# Fitting a minibinder to a four-helix bundle

The target is a four-helix bundle protein from Candidatus Kerfeldbacteria, possibly one domain of a longer chain. Its binding site is a largely helical surface that mixes nonpolar, polar and charged side chains.

Target sequence: MKEFKNYKDLDIWKKSFAFGLMIFDLCKKIPDNSVNRVLINQIIRSVTSIAGNIAEGSGASTKKDFINYLNNARKSAIETDNWRVFIFKTNQIASSSKEMLKAKSEEIIRILTTIIKNSKK

Starting binder, 90 residues: MTKQEVLEKYLTPEFLAALDKALEKRFAKDEDIFDALDDDDDDDDGDDDDEELEELLDQFFENLEEMIDKIVEALMNGDLEKLMEIFKKF

Co-folded model of the target and the binder:
């Protein structure tokens, strides 16, 4: 049982959780209108699922289940990136915020892809 | 028509639900590409794997941004025929 780790100690979980907080802050700054409410609902659902799937994966009893949870986390991260681009194209966002959020979103997808690839070896 | 009025007219919950479904179909194709790269190949020396993966991911992110830009441009122009063309490619 020495292999049990709290998922909150996982670097990818920490990054995904922090990114979710950044997305939440972005959502508070864009105008409250019917279009943005729909986009916010989409991106909050997907961004919270990243960390959620990583936490579920950390408790998986098999390698196959672990990989499945991380694939789901990666799918959610890609969905979040799609909604991020939509928000950026349909709203005025400060350039520094756009650069930071883009970099963080892509970083999470790269890390998950690497973990999944290494787990299949 | 203002930018906001165009967006409210065309970027409806029904359109976004259809877009989400279409993107999910596209993501399944992207997953197949990532799975092919994840294969354990003994001929792969491994010293260039990270560079090839990063190049594919860079291309993936560029293609995603271009796709969304075309969708938003077509929405802003009210060009439903163009939107249908884009979705057919998914």
């Amino acid at each position: 049982m020495k292999e049990f780790k709290n998922y909150k100690d996982l670097d990818i979980w920490k990054k995904s959780f922090a990114f979710g907080l950044m997305i939440f802050d972005l959502c508070k700054k864009i105008p409250d209108n019917s279009v943005n409410r729909v986009l916010i609902n989409q991106i909050i659902r997907s961004v919270t699922s990243i960390a959620g799937n990583i936490a579920e994966g950390s408790g998986a009893s098999t390698k196959k289940d672990f990989i499945n949870y991380l694939n789901n986390a990666r799918k959610s991260a890609i969905e979040t990136d799609n909604w991020r681009v939509f928000i950026f194209k349909t709203n005025q966002i400060a350039s520094s915020s756009k650069e930071m959020l883009k970099a963080k979103s892509e970083e999470i997808i790269r890390i998950l892809t690497t973990i999944i690839k290494n787990s299949k070896k | 028509m203002t930018k906001q009025e165009v967006l409210e007219k065309y970027l409806t919950p029904e359109f976004l639900a259809a877009l989400d479904k279409a993107l999910e179909k596209r993501f399944a194709k992207d997953e197949d590409i990532f799975d092919a790269l994840d294969d354990d190949d003994d001929d792969d020396d491994g010293d260039d794997d990270d560079e090839e993966l990063e190049e594919l991911l860079d291309q993936f992110f560029e293609n995603l941004e271009e796709m969304i830009d075309k969708i938003v441009e077509a929405l802003m122009n009210g060009d439903l025929e163009k939107l249908m063309e884009i979705f057919k490619k998914f």

All structures and binding outcomes here are computed predictions, and none comes from an assay. Each trial makes one edit to the parent, the best binder so far, and is judged against it.

## The loop and helix 2

Trial 1. With D38→N in a loop, would the binder be expected to hold the target more firmly?

Prediction: No, about as firmly as before. D38 forms a salt bridge with target K120, whereas the neutral asparagine rests against target K117. Binder D50 gains a salt bridge to that same K117, which may offset the loss. The starting design remains the parent.

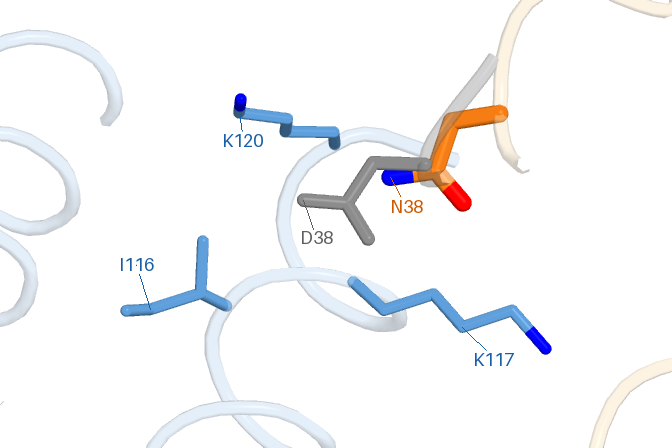
D38→N, with the old side chain in gray, the new one in orange, and target I116, K117 and K120 in blue. Dashes in these pictures mark polar contacts in a single prediction; some don't hold up in repeat predictions, and the text doesn't count them.

Trial 2. Does L19→F in helix 2 strengthen or weaken the modelled complex?

Prediction: It strengthens it. Leucine touches target W83 and F86, while phenylalanine touches target N82 and W83. The larger aromatic side chain may fit better against the tryptophan, and binder Q4 also gains a hydrogen bond to target N33. The edit is carried forward.

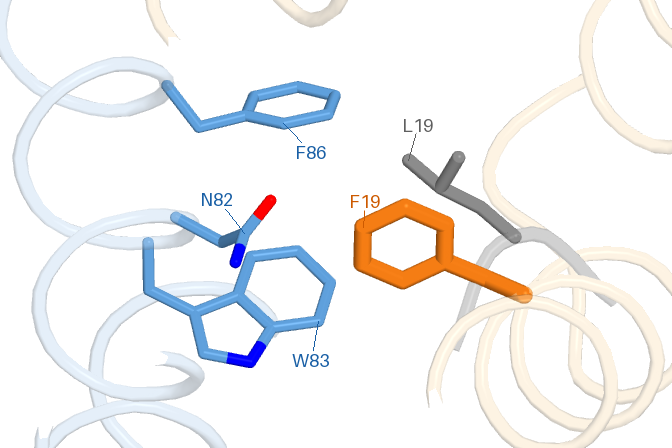
L19→F beside target N82, W83 and F86.

## The middle of helix 3

Trial 3. Is E65→Q predicted to strengthen or weaken binding?

Prediction: It weakens binding. E65 lies against target V85 and pairs with target K102. Glutamine, similar in size but neutral, keeps the first contact and loses the salt bridge, suggesting that the charge matters. The parent keeps E65.

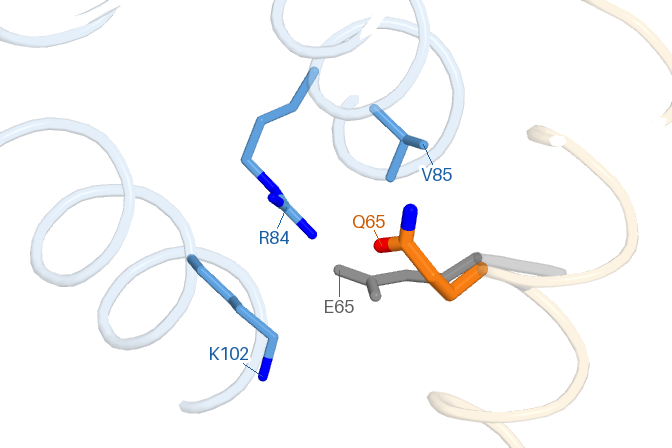
E65→Q beside target R84, V85 and K102.

Trial 4. A quick check on F61→Y: gain, loss or wash?

Prediction: A large loss. F61 nestles against target E106, I109 and R110. With tyrosine, the binder cannot be placed on the target with confidence, so there are no reliable new contacts to compare. The added hydroxyl may be hard to accommodate, but that is conjecture. F61 stays.

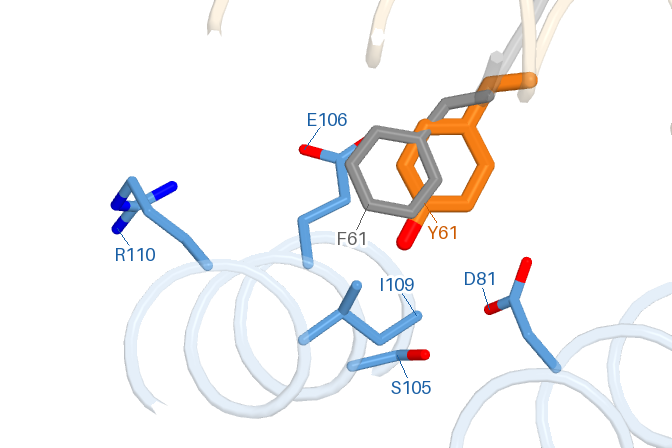
F61→Y with target residues including E106, I109 and R110.

Trial 5. Would E65→I give the binder a firmer predicted hold?

Prediction: No, a looser one. Isoleucine gives up the salt bridge and only grazes target V85, K89 and K102. A nonpolar side chain apparently finds too little packing here to replace the charge pair, and the edit is dropped.

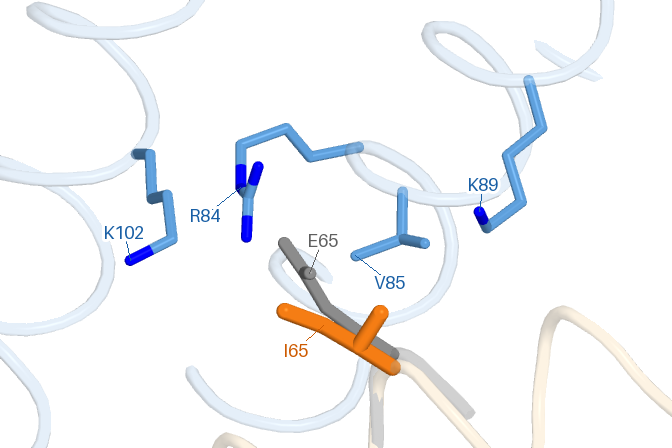
E65→I near target R84, V85, K89 and K102.

Trial 6. Does E65→R strengthen or weaken the computed complex?

Prediction: It weakens it greatly. Arginine puts a positive charge near target K102, glutamate's former partner. Turning attraction into repulsion would explain why this costs more than either neutral replacement. The parent is unchanged.

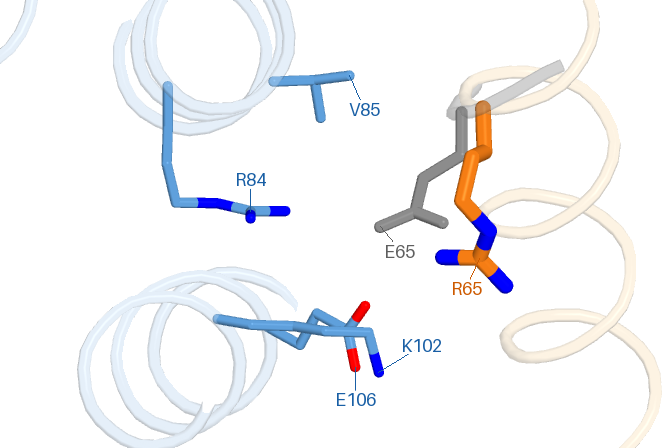
E65→R near target R84, V85, K102 and E106.

## Where helices 2 and 3 face target N82

Trial 7. Is L64→K in helix 3 predicted to strengthen or weaken binding?

Prediction: It strengthens binding greatly. Leucine sits against target D81 and N82 but cannot pair with their polar groups. Lysine forms a salt bridge with the aspartate and a hydrogen bond with the asparagine, and also touches target I78. Supplying those polar partners probably accounts for the gain. K64 joins F19 in the parent.

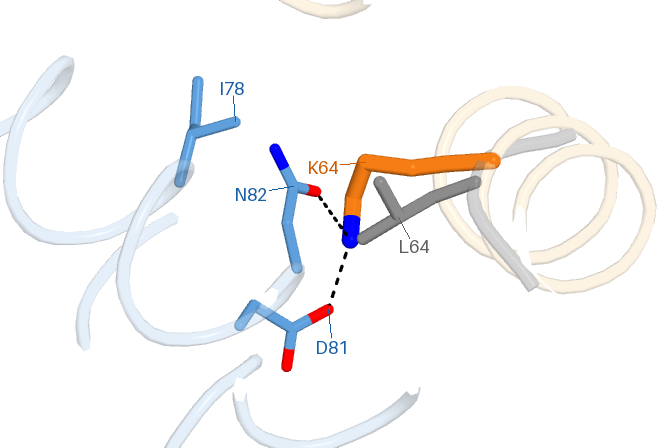
L64→K beside target I78, D81 and N82.

Trial 8. Is L23→Q in helix 2 a gain, a loss or a wash?

Prediction: A gain. Leucine merely leans on target N82, whereas glutamine hydrogen-bonds to it. An amide can both donate and accept hydrogen bonds, which likely makes it a better neighbor for asparagine. Q23 is carried forward.

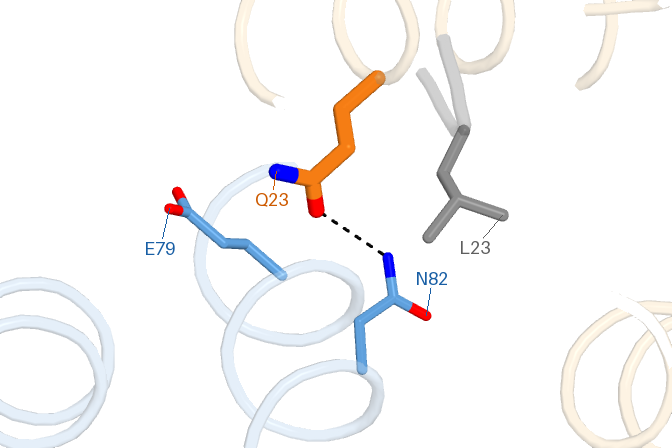
L23→Q beside target E79 and N82.

## Around the edges of the site

Trial 9. With E24→V in helix 2, would the modelled binder hold on more firmly?

Prediction: No, far less firmly. Glutamate only brushes target K75, and valine makes no lasting contact, so the local contacts do not explain so large a loss. Binder Q4 and L7 lose touch with target V35, and valine's low helix propensity may play a part. E24 stays.

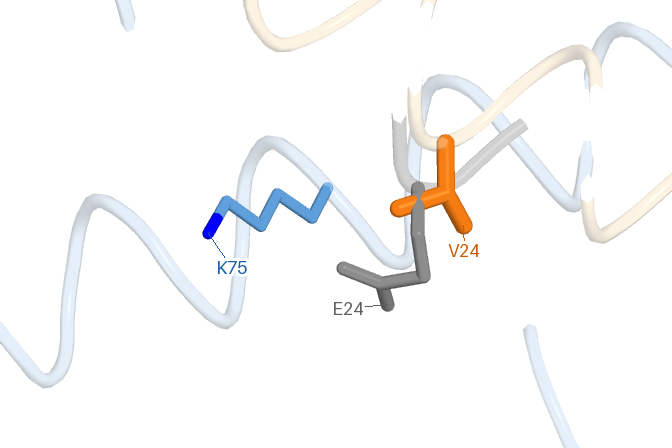
E24→V with target K75.

Trial 10. Does V72→I in helix 3 strengthen or weaken the predicted complex?

Prediction: It weakens it greatly. Both side chains lie against target F86 and K89, which leaves the cause unclear. The extra carbon may shift how the binder sits: contacts of binder Q4, L7 and L11 with target V35 or V38 disappear as others form. The parent keeps V72.

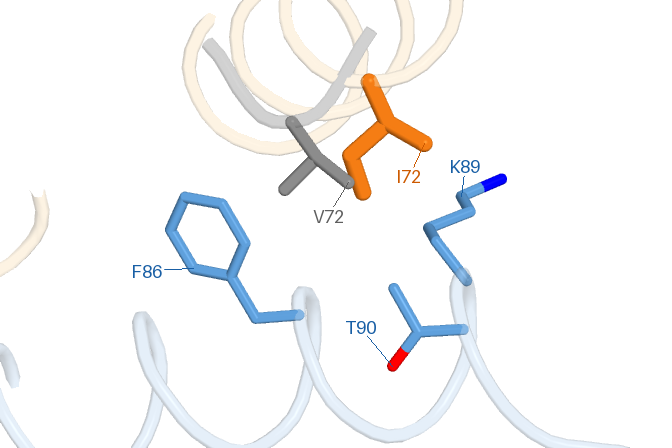
V72→I beside target F86, K89 and T90.

Trial 11. Is D58→E in helix 3 expected to strengthen or weaken binding?

Prediction: Neither; it stays about the same. Aspartate forms a salt bridge with target R110, while the longer glutamate makes only a glancing contact. This particular bridge may contribute little, or a nearby negative charge may suffice. The edit is not kept.

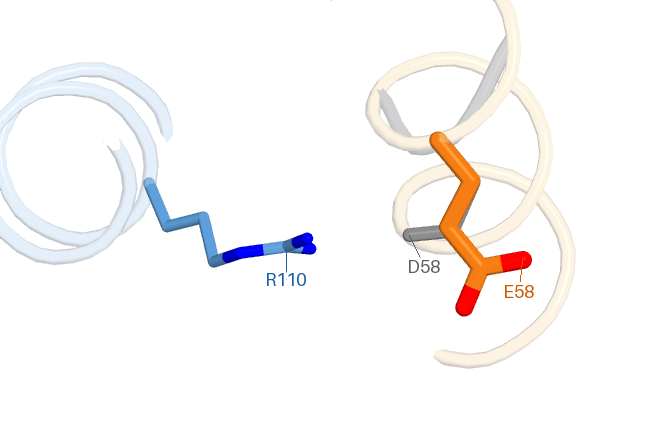
D58→E near target R110.

Trial 12. What about G46→E in helix 3: gain, loss or wash?

Prediction: A wash. Neither residue stays in contact with the target, which is consistent with the added size and charge making little difference. The parent stands.

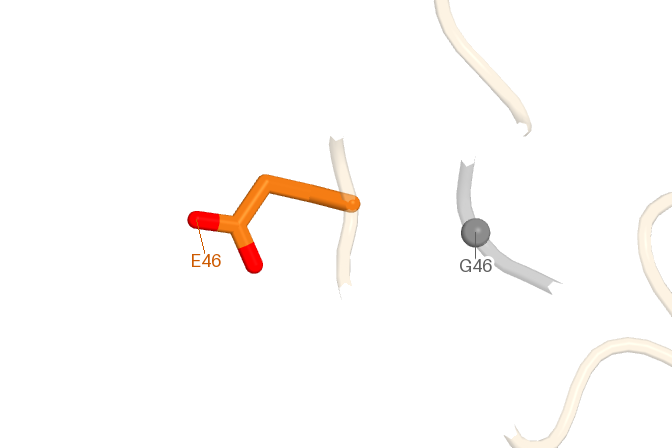
G46→E, with no target residue close enough to be drawn.

Trial 13. Would E73→K in helix 3 tighten the binder's predicted grip?

Prediction: No, the grip is about the same. Glutamate scarcely reaches target K89, and lysine finds no steady partner. Charge reversal is probably tolerated because this position, unlike binder position 65, has no salt bridge with the target to lose. E73 stays.

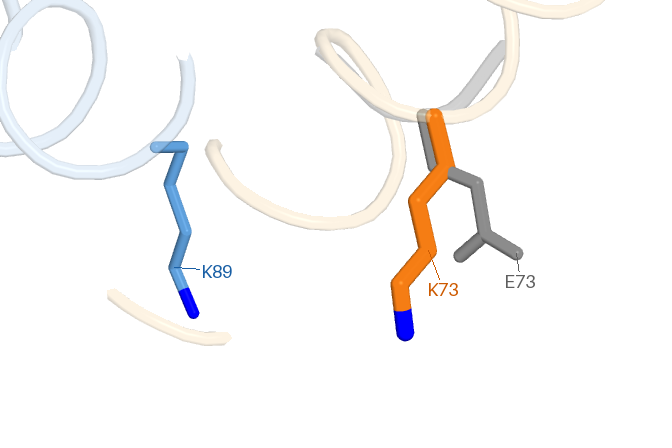
E73→K with target K89.

## The far end of helix 2 and the middle of helix 3

Trial 14. Does E31→Y in helix 2 strengthen or weaken the modelled complex?

Prediction: It weakens it. Glutamate's hydrogen bond to target N71 gives way to tyrosine packing against target R74, K75 and I78. Meanwhile binder F27 loses target K75, and binder F34 loses target R74. The new ring may displace its neighbors as well as costing a hydrogen bond. The edit is dropped.

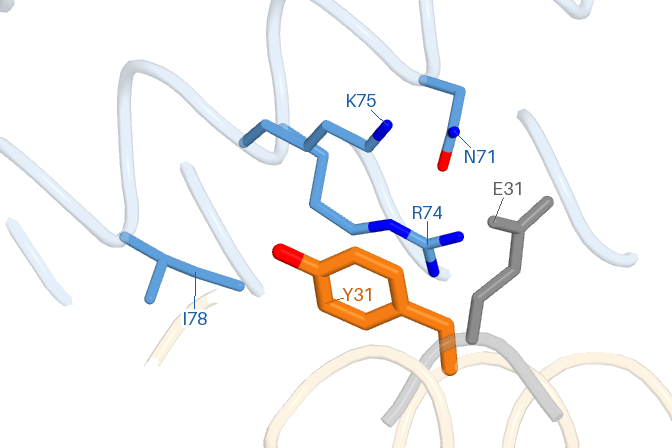
E31→Y beside target N71, R74, K75 and I78.

Trial 15. Is F34→Y in helix 2 predicted to strengthen or weaken binding?

Prediction: It weakens binding greatly. Phenylalanine touches target R74 and T113, but tyrosine keeps no consistent contact. Its hydroxyl may lack room or a partner, pushing the ring out of place. F34 stays.

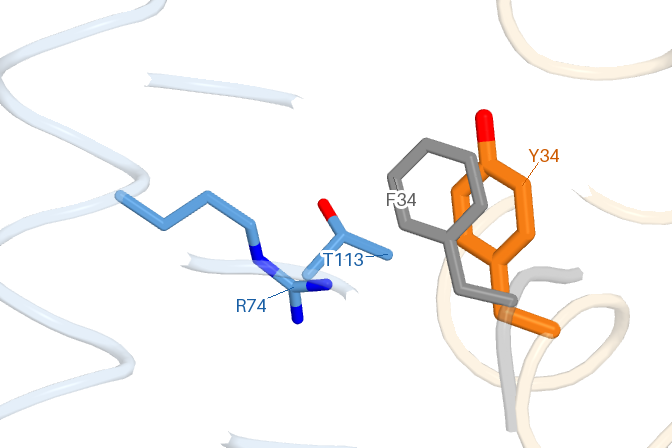
F34→Y with target R74 and T113.

Trial 16. A quick check on E65→D in helix 3: gain, loss or wash?

Prediction: A wash. The shorter aspartate loses target V85 and K102 but forms a salt bridge with target R84. It stays near the like charge of target E106 and also approaches target D81. Since glutamine, isoleucine and arginine all fare worse here, negative charge seems to matter more than the exact partner. The parent keeps E65.

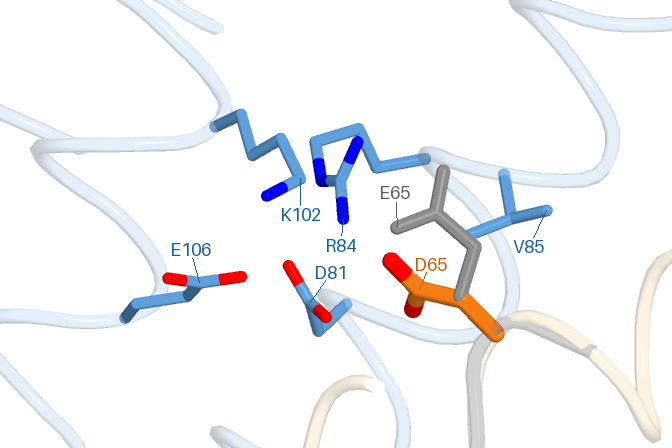
E65→D among target D81, R84, V85, K102 and E106.

## The whole interface

The best design carries L19→F + L23→Q + L64→K. It is predicted to bind far better than the starting design, and its interface is modelled with confidence.

Final binder: MTKQEVLEKYLTPEFLAAFDKAQEKRFAKDEDIFDALDDDDDDDDGDDDDEELEELLDQFFENKEEMIDKIVEALMNGDLEKLMEIFKKF

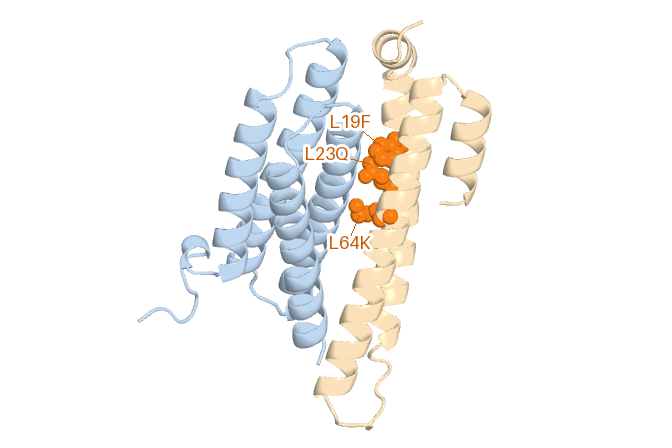
The final complex, with the target in pale blue, the binder in pale orange, and the side chains changed by L19→F + L23→Q + L64→K as orange spheres.

The predictions favor polar partners for the target's D81 and N82, supplied by lysine at binder position 64 and glutamine at 23. Around them they favor nonpolar packing: binder F19 against target W83, binder F34 against target R74 and T113, binder F61 against target I109 and its neighbors, and binder V72 against target F86. Binder position 65 prefers an acid that can reach target K102 or R84, and position 31 does better with glutamate bonded to target N71 than with tyrosine.

The edits tried at binder positions 38, 46, 58 and 73 make little predicted difference. The predictions argue against a neutral or positive residue at binder position 65, valine at 24, isoleucine at 72, and tyrosine at 34 or 61. Where a side chain already packs against this target, even one added carbon or hydroxyl can cost a great deal of predicted binding.